Shaping an antibody Fv for a translation elongation factor-like protein

The target, a translation elongation factor-like protein from the Microgenomates group (possibly one domain of it): MAKEGKKVGIVTHFYDKLGVGIIKLEGPLKKGDHLRFEGHSTNFDQVVSEMQFDHKDIDSGAKGKEVGIKLDDKVREGDKVYLV

The starting Fv: VH: QVQLVQSGAEVKKPGSSVKVSCKASGGSFSMAGYSWVRQAPGQGLEWMGWILPNNGETNYAQKFQGRVIITADESSNTAYMELNSLKSEDTAVYYCAKNEPDLDDRYNDDYIGFPAIWGQGTMVTVSS VL: DIVLTQTPLSLPVSLGDQASISCRSSQSLLDSNGNTYLHWYLQKPGQSPKLLIYKVSNRDSGVPDRFSGSGSGTDFTLKISRVEAEDLGVYFCSQTDRESRSTFGAGTKLELK

Modelled complex:
């Protein structure tokens, strides 16, 4: 069975042309972390490779911030994000 | 802090081509679109096109269709603009710029934004 | 193509003056989502353009509050409440359309009398 992940956020938006998902953080996140995205039509894992806040590249994000992350696949508003 | 550093000045003959590079640092290269804009001596700004490095999609101004090729290399965080069949009126400073998307417009997922952070410019002189 | 017409093309000032620059578009810039993608740039002598104002009235980070943008539809204005020496240069208005294509005004040169 897959290991249960800690929920670290919720997807609030996806910019399809840019391939960028906006995630409202409920816990800390950093480049290199392994994430699982889960929703009605969403189920994939990826590593955080590029992350931004307020139009700047960042290495880590804190609870409460909306951060932009380069995503490998489409997500939808309301999809849950787990640190695995 | 995002910085865009462009390749050095070039002197070209009519009929030749030029390829200008634009290396991004301090920002997420594949998370934004990039524009190329030129400025002839003593003149205004002229948008040439944009690229999305994440998928290679481009959009060219009609004036440059067929002569401009904009590319990007995600592994080197570098965008390129190639202009072919050069004429003396192509003498200009060529700028790259990182586009700023509108994060407040949740209804326009296709908008990649406007030129916000500009490189230092590359002078291209076309003379016989 | 959307044409942006700036007036004046040259604006001589003394330091401390208020300055006002107009940008008129050939068609309304109000899009179907209620956004207006009208921007202002400053190009100082020998430098690349720098963003001042985006979406009509929003100052970019680090831009002093003496710069303000206003307008709607087809008519837009950039104001400088008290001109300082560092403000001299050429001001461009610009628009981006729904395909993120840009056009620019011809520029307004802000210069000392």
């Amino acid at each position: 069975m897959a290991k249960e992940g800690k929920k670290v956020g919720i997807v609030t938006h996806f910019y399809d042309k840019l391939g960028v998902g906006i995630i409202k953080l409920e816990g800390p996140l950093k480049k290199g972390d392994h994430l699982r995205f889960e929703g009605h039509s969403t189920n994939f894992d990826q590593v955080v490779s590029e992350m931004q806040f307020d139009h700047k590249d960042i290495d880590s994000g804190a609870k409460g911030k909306e951060v932009g992350i380069k995503l490998d696949d489409k997500v939808r508003e309301g999809d849950k994000v787990y640190l695995v | 802090q995002v910085q865009l550093v462009q390749s050095g000045a070039e002197v070209k003959k009519p009929g030749s081509s030029v390829k200008v590079s634009c290396k991004a640092s301090g920002g997420s290269f594949s998370m934004a679109g990039y524009s190329w804009v030129r400025q002839a001596p003593g003149q205004g700004l002229e948008w040439m096109g944009w690229i999305l490095p994440n998928n290679g999609e481009t959009n060219y101004a009609q004036k440059f269709q067929g002569r401009v090729i904009i590319t990007a290399d995600e592994s080197s965080n570098t965008a390129y603009m190639e202009l072919n069949s050069l004429k003396s009126e192509d003498t200009a400073v060529y700028y790259c710029a990182k586009n700023e998307p509108d994060l407040d417009d949740r209804y326009n997922d296709d908008y990649i934004g406007f030129p916000a952070i500009w490189g230092q410019g590359t002078m291209v002189t076309v003379s016989s | 193509d959307i044409v942006l017409t700036q007036t004046p093309l040259s604006l001589p000032v003394s330091l401390g003056d208020q300055a006002s620059i107009s940008c008129r578009s050939s068609q309304s810039l109000l899009d179907s989502n209620g956004n207006t993608y009208l921007h202002w740039y400053l190009q100082k002598p020998g430098q690349s353009p720098k963003l001042l104002i985006y979406k009509v009235s929003n100052r970019d980070s680090g831009v002093p509050d003496r710069f303000s943008g206003s307008g709607s539809g087809t008519d837009f204005t950039l104001k400088i409440s008290r001109v300082e020496a560092e403000d001299l240069g050429v001001y461009f208005c610009s628009q981006t359309d729904r395909e993120s294509r840009s056009t620019f005004g011809a520029g307004t040169k802000l210069e000392l009398k």

The site spans target strands bearing His13, Tyr15, Val20, Ile22, Glu50, Gln52, Glu66 and Lys70, helical Lys17 and Leu18, and a loop holding His55 and Asp57. Antibody residues are marked VH or VL and numbered sequentially along each chain; unmarked residues are the target's.

All structures and effects here are computer predictions, not laboratory measurements. Each variant is compared with its parent, the best design so far.

What does VH Leu52His + Leu103Gly do? In CDR-H2, VH Leu52 rests against Lys17; in CDR-H3, VH Leu103 lies on Tyr15 and hydrogen-bonds to it through its backbone. The pair is predicted to be harmful. No reliable pose emerges, perhaps because both hydrophobic contacts are given up.

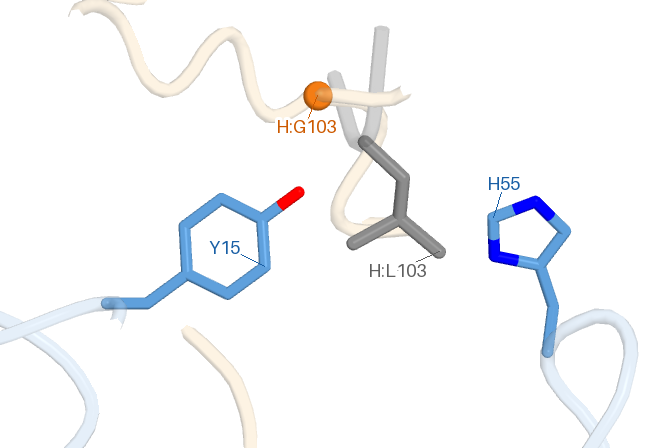
VH Leu103Gly near Tyr15 and His55, with the old side chain gray, the new orange and target residues blue. Only one of the repeated predictions is pictured each time, with dashes for its possible hydrogen bonds; the text goes by what most predictions agree on, which may be fewer bonds.

How does VH Ser28Glu + Leu103Arg + Arg106Gly fare? VH Ser28, in CDR-H1, touches Glu50 and hydrogen-bonds to Asp57, VH Leu103 covers Tyr15, and VH Arg106 contacts Thr12, His13 and Glu66. A much weaker binder is expected. The pose is uncertain, but placing glutamate near acids and removing the Glu66 salt bridge could both hurt.

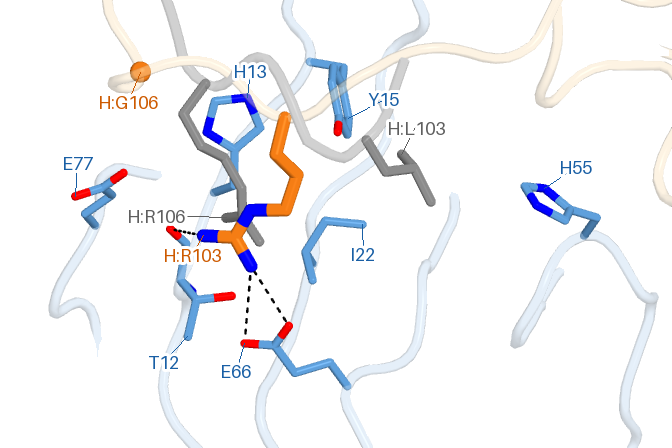
VH Leu103Arg + Arg106Gly with Thr12, His13, Tyr15 and Glu66.

What about VH Ser28Leu + Gly33Leu? VH Ser28 bonds to Asp57, while VH Gly33 grazes Leu18. The change is predicted to be harmless but no gain, so the parent stays. VH Leu28 lies against Glu50 and Asp57, and VH Leu33 finds no lasting partner. The serine's hydrogen bond seems dispensable here.

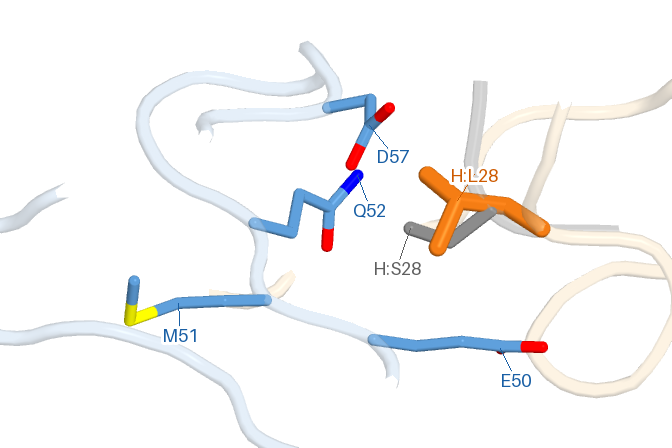
VH Ser28Leu with Glu50, Gln52 and Asp57.

What follows from VH Phe29Arg + Phe114Trp? VH Phe29 only brushes Glu50, and VH Phe114 has no consistent contact. This variant is expected to bind more strongly and becomes the parent. VH Arg29 meets Glu50 with packing and a backbone hydrogen bond, and VH Trp114 reaches His55. Positive charge near an acid or the larger ring may help.

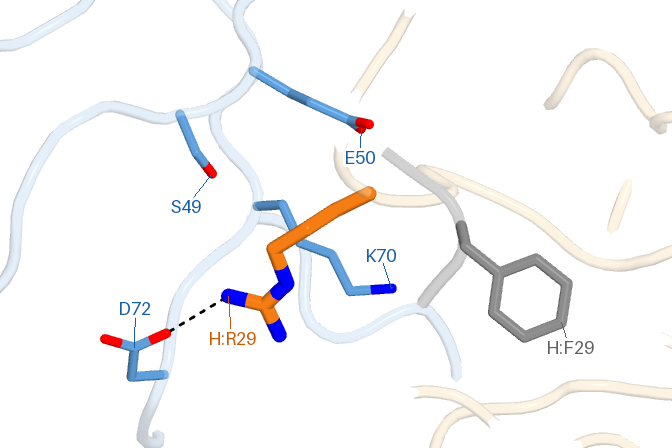
VH Phe29Arg near Glu50 and Lys70, with the old binder overlaid on the new pose.

How does VH Ala32Ser + Glu100Gln compare? VH Ala32 skims Leu18, and VH Glu100 hydrogen-bonds to Gln52 and His55. The pair is predicted to be very helpful and is carried forward. VH Gln100 keeps the Gln52 bond and packs against His55, VH Ser32 still skims Leu18, and VH Ser28 gains Gln52. A neutral amide may be easier to bury than a carboxylate, though neither substitution is tried alone.

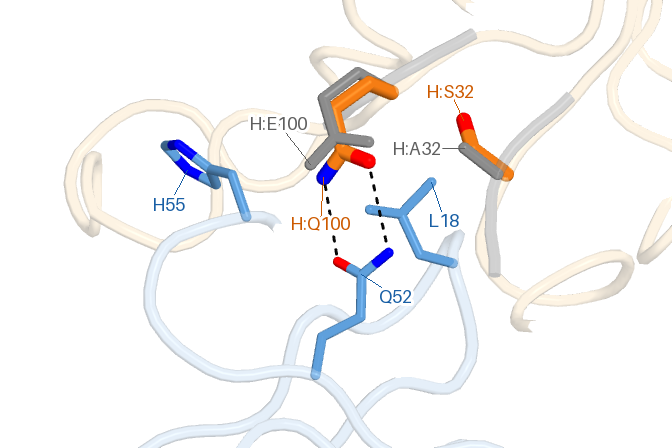
VH Glu100Gln + Ala32Ser with Leu18, Gln52 and His55.

What happens with VH Gly27Arg + Ile112Val? VH Gly27 lightly touches Glu50 and Asp57, as VH Ile112 does Leu18. Weaker binding is expected. VH Arg27 forms a salt bridge with Asp59 but approaches the like-charged Lys31, and VH Val112 makes little contact. VH Ser28 loses Gln52 and its backbone bond to Asp57, suggesting a disturbed loop.

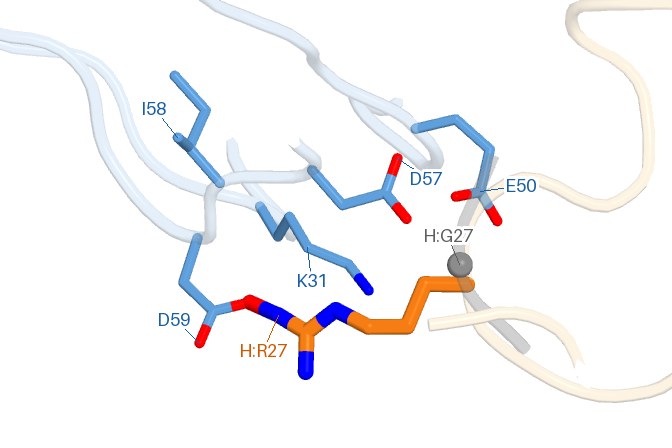
VH Gly27Arg with Lys31, Asp57 and Asp59.

And VH Arg29Phe + Arg106Tyr? VH Arg29 now only grazes Glu50, while VH Arg106 lies on His13 and pairs with Glu66. The predicted harm is large. VH Phe29 remains marginal, and VH Tyr106 bonds to Thr12 and Glu66 and packs against His13, Tyr15 and Ile22. That broader contact may not repay removing positive charges near acids.

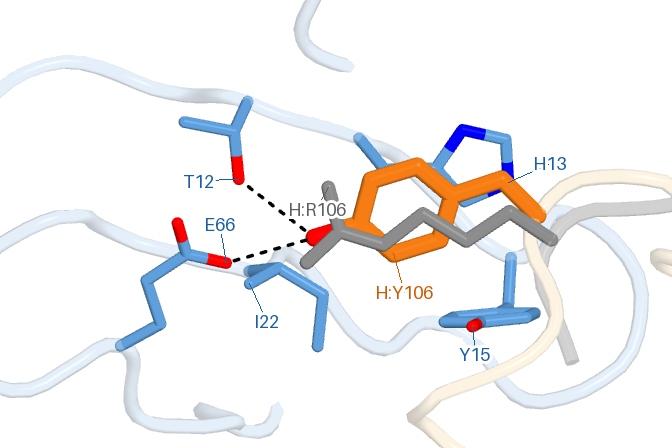
VH Arg106Tyr with Thr12, His13, Tyr15, Ile22 and Glu66.

What comes of VH Ser28Lys + Asn54Tyr? VH Ser28 bonds to Gln52 and Asp57, and VH Asn54 to the backbone of Lys17 and Leu18. This is expected to be a far weaker binder. VH Lys28 merely leans on Glu50, and VH Tyr54 spreads over Lys17, Leu18, Gly19 and Lys70. Packing seems a poor trade for those hydrogen bonds together.

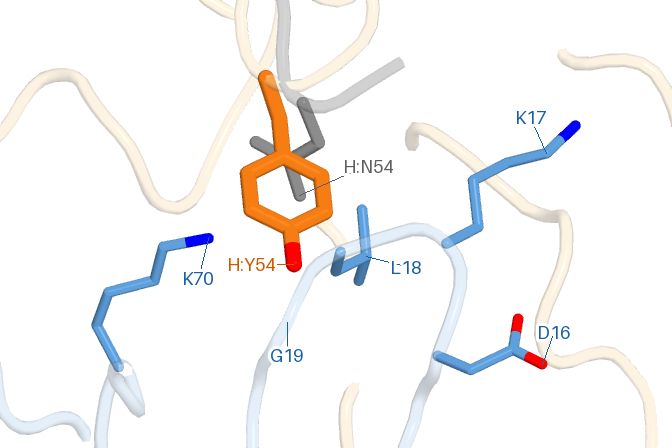
VH Asn54Tyr with Lys17, Leu18, Gly19 and Lys70.

Where does VH Ser30His + Asn99Leu + Asp105Glu lead? VH Ser30 bonds to Glu50 and Lys70, VH Asn99 has no stable contact, and the VH Asp105 backbone bonds to Tyr15. The set is predicted to be helpful, giving a new parent. Those bonds persist, VH His30 adds packing on Glu50, and VH Leu99 stays off the target. VH Ile112 and VH Trp114 settle against Leu18 and His55, so a snugger fit may be responsible.

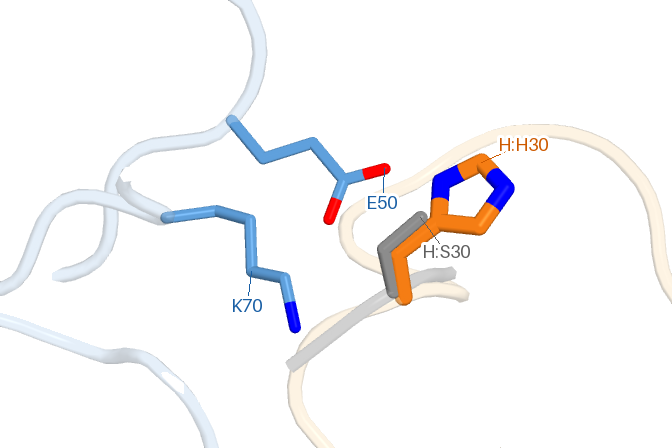
VH Ser30His with Glu50 and Lys70.

What is the effect of VH Pro101Leu + Asp104Glu? VH Pro101 sits on Leu18, and VH Asp104 brushes Tyr15 and His55. The pair is predicted to be neutral and is not kept. VH Leu101 covers Tyr15, Leu18 and Val20, while VH Glu104 touches His55 but nears the acidic Asp54. VH Leu103 loses its Tyr15 packing, so gains and losses may cancel.

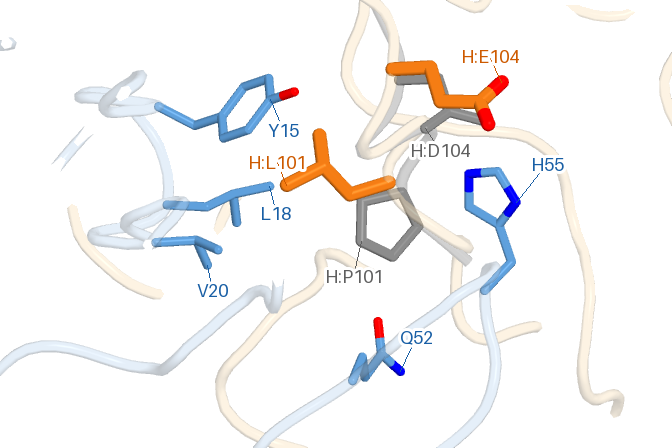
VH Pro101Leu + Asp104Glu with Tyr15, Leu18, Val20 and His55.

How about VH Gly27Ser + Glu105Leu + VL Ser61Asn? VH Gly27 grazes Glu50 and Asp57, the VH Glu105 backbone bonds to Tyr15, and VL Ser61, in CDR-L2, rests on Lys56. A weaker binder is expected. VH Ser27 touches Asp57, VH Leu105 keeps the bond, and VL Asn61 hardly reaches Lys56. VH Ser28 again loses its backbone bond to Asp57, hinting that this loop prefers glycine at VH 27.

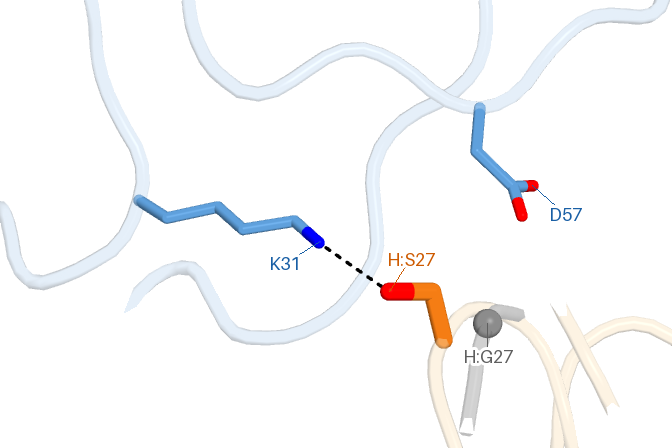
VH Gly27Ser with Lys31 and Asp57.

What does VH Met31Leu + Leu103Ser bring? VH Met31 nestles among Val20, Glu50, Gln52 and Lys70; VH Leu103 packs against Tyr15 and Ile22. The combination is predicted to be very harmful. VH Leu31 keeps the same neighbors, whereas VH Ser103 retains only backbone bonds to Tyr15 and His55. Lost hydrophobic packing is the likelier cause.

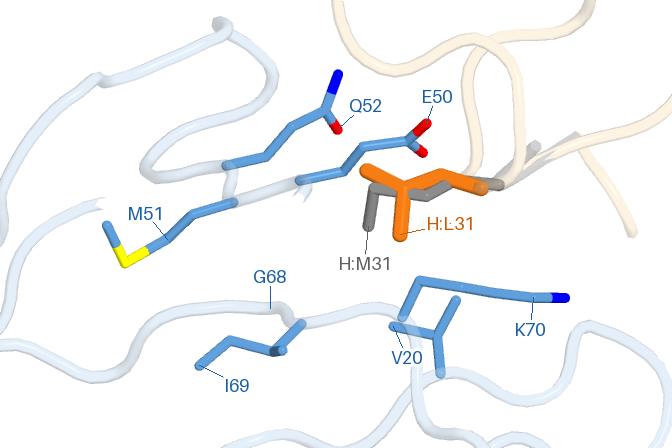
VH Met31Leu with Val20, Glu50, Gln52 and Lys70.

How does VH Gln100Lys + Leu103Ile turn out? VH Gln100 bonds to Gln52 and touches His55, and VH Leu103 holds Tyr15, Ile22 and His55. Much weaker binding is expected. VH Lys100 trades Gln52 for the His55 backbone, and VH Ile103 touches only Gln52. Leucine's shape may matter as well as its hydrophobicity.

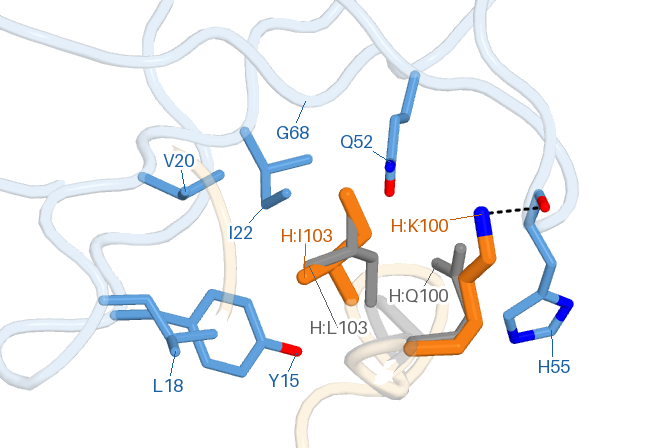
VH Leu103Ile + Gln100Lys with Tyr15, Ile22, Gln52 and His55.

What of VH Ser28Lys + Glu105Arg + Asp109Val? VH Ser28 engages Gln52 and Asp57, the VH Glu105 backbone bonds to Tyr15, and VH Asp109 skims Lys17. This variant is expected to be far weaker. VH Arg105 and VH Val109 keep those contacts, but VH Lys28 only brushes Glu50, suggesting that lysine fits poorly there.

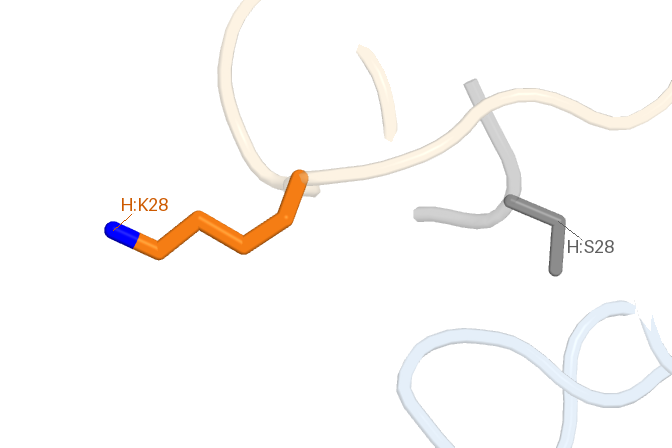
VH Ser28Lys, with the old binder overlaid on the new pose and no target residue near enough to draw.

What results from VH Gln100Tyr + Ile112Phe? VH Gln100 contacts Gln52 and His55, and VH Ile112 rests on Leu18. The rings are predicted to be very harmful. VH Phe112 covers Lys17 and Leu18, but VH Tyr100 loses Gln52 and scarcely meets His55. The VH Leu103 bond to His55 also goes, so the bulk may displace CDR-H3.

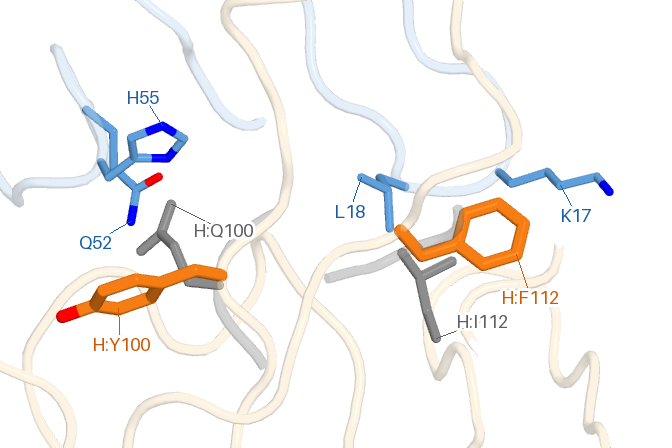
VH Ile112Phe + Gln100Tyr with Lys17, Leu18, Gln52 and His55.

What does VH Ser28Lys + Trp114Gln change? VH Ser28 holds Gln52 and Asp57, and VH Trp114 lies against His55. The expectation is a much weaker binder. Both sets of contacts vanish, as does the VH Gln100 bond to Gln52, probably loosening the hold around the target's loop.

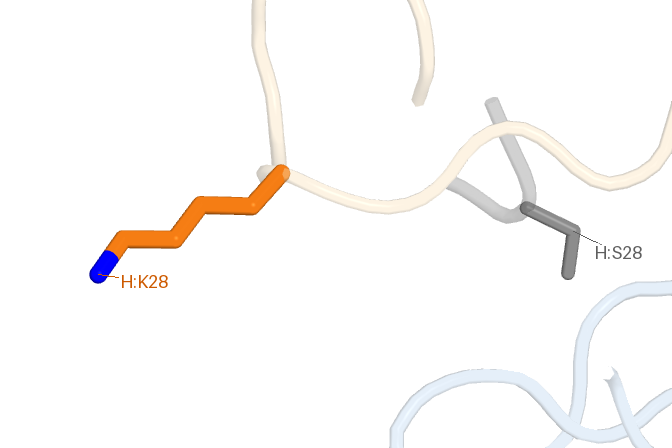
VH Ser28Lys in an overlay of the old binder on the new pose, with no target residue within drawing range.

The best design carries VH Phe29Arg + Ser30His + Ala32Ser + Asn99Leu + Glu100Gln + Asp105Glu + Phe114Trp. It has a confidently modelled interface and is expected to bind much more strongly than the starting Fv.

Its sequence: VH: QVQLVQSGAEVKKPGSSVKVSCKASGGSRHMSGYSWVRQAPGQGLEWMGWILPNNGETNYAQKFQGRVIITADESSNTAYMELNSLKSEDTAVYYCAKLQPDLDERYNDDYIGWPAIWGQGTMVTVSS VL: DIVLTQTPLSLPVSLGDQASISCRSSQSLLDSNGNTYLHWYLQKPGQSPKLLIYKVSNRDSGVPDRFSGSGSGTDFTLKISRVEAEDLGVYFCSQTDRESRSTFGAGTKLELK

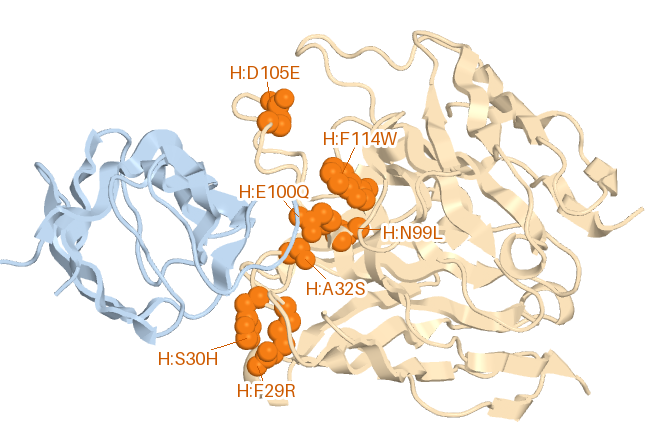
The final complex, target pale blue and binder pale orange, with changed side chains as orange spheres.

Since substitutions always come in groups, preferences at single positions are inferences. The predictions favor leucine at VH 103 against Tyr15 and Ile22, a neutral amide at VH 100 beside Gln52 and His55, and arginine at VH 106 opposite Glu66. In CDR-H1 they favor glycine at VH 27, an uncharged residue at VH 28, arginine at VH 29, histidine at VH 30 by Glu50 and Lys70, and methionine at VH 31 over Val20. VH Leu52, VH Asn54, VH Glu57 and VH Asp110 surround Lys17 with packing, hydrogen bonding and negative charge, while VH Ile112 covers Leu18, VH Trp114 meets His55 and VL Ser61 touches Lys56.

They disfavor long charged side chains at VH 28, every tested replacement of VH Leu103, lysine or tyrosine at VH 100, and bulky rings that add contact at the expense of existing hydrogen bonds or salt bridges.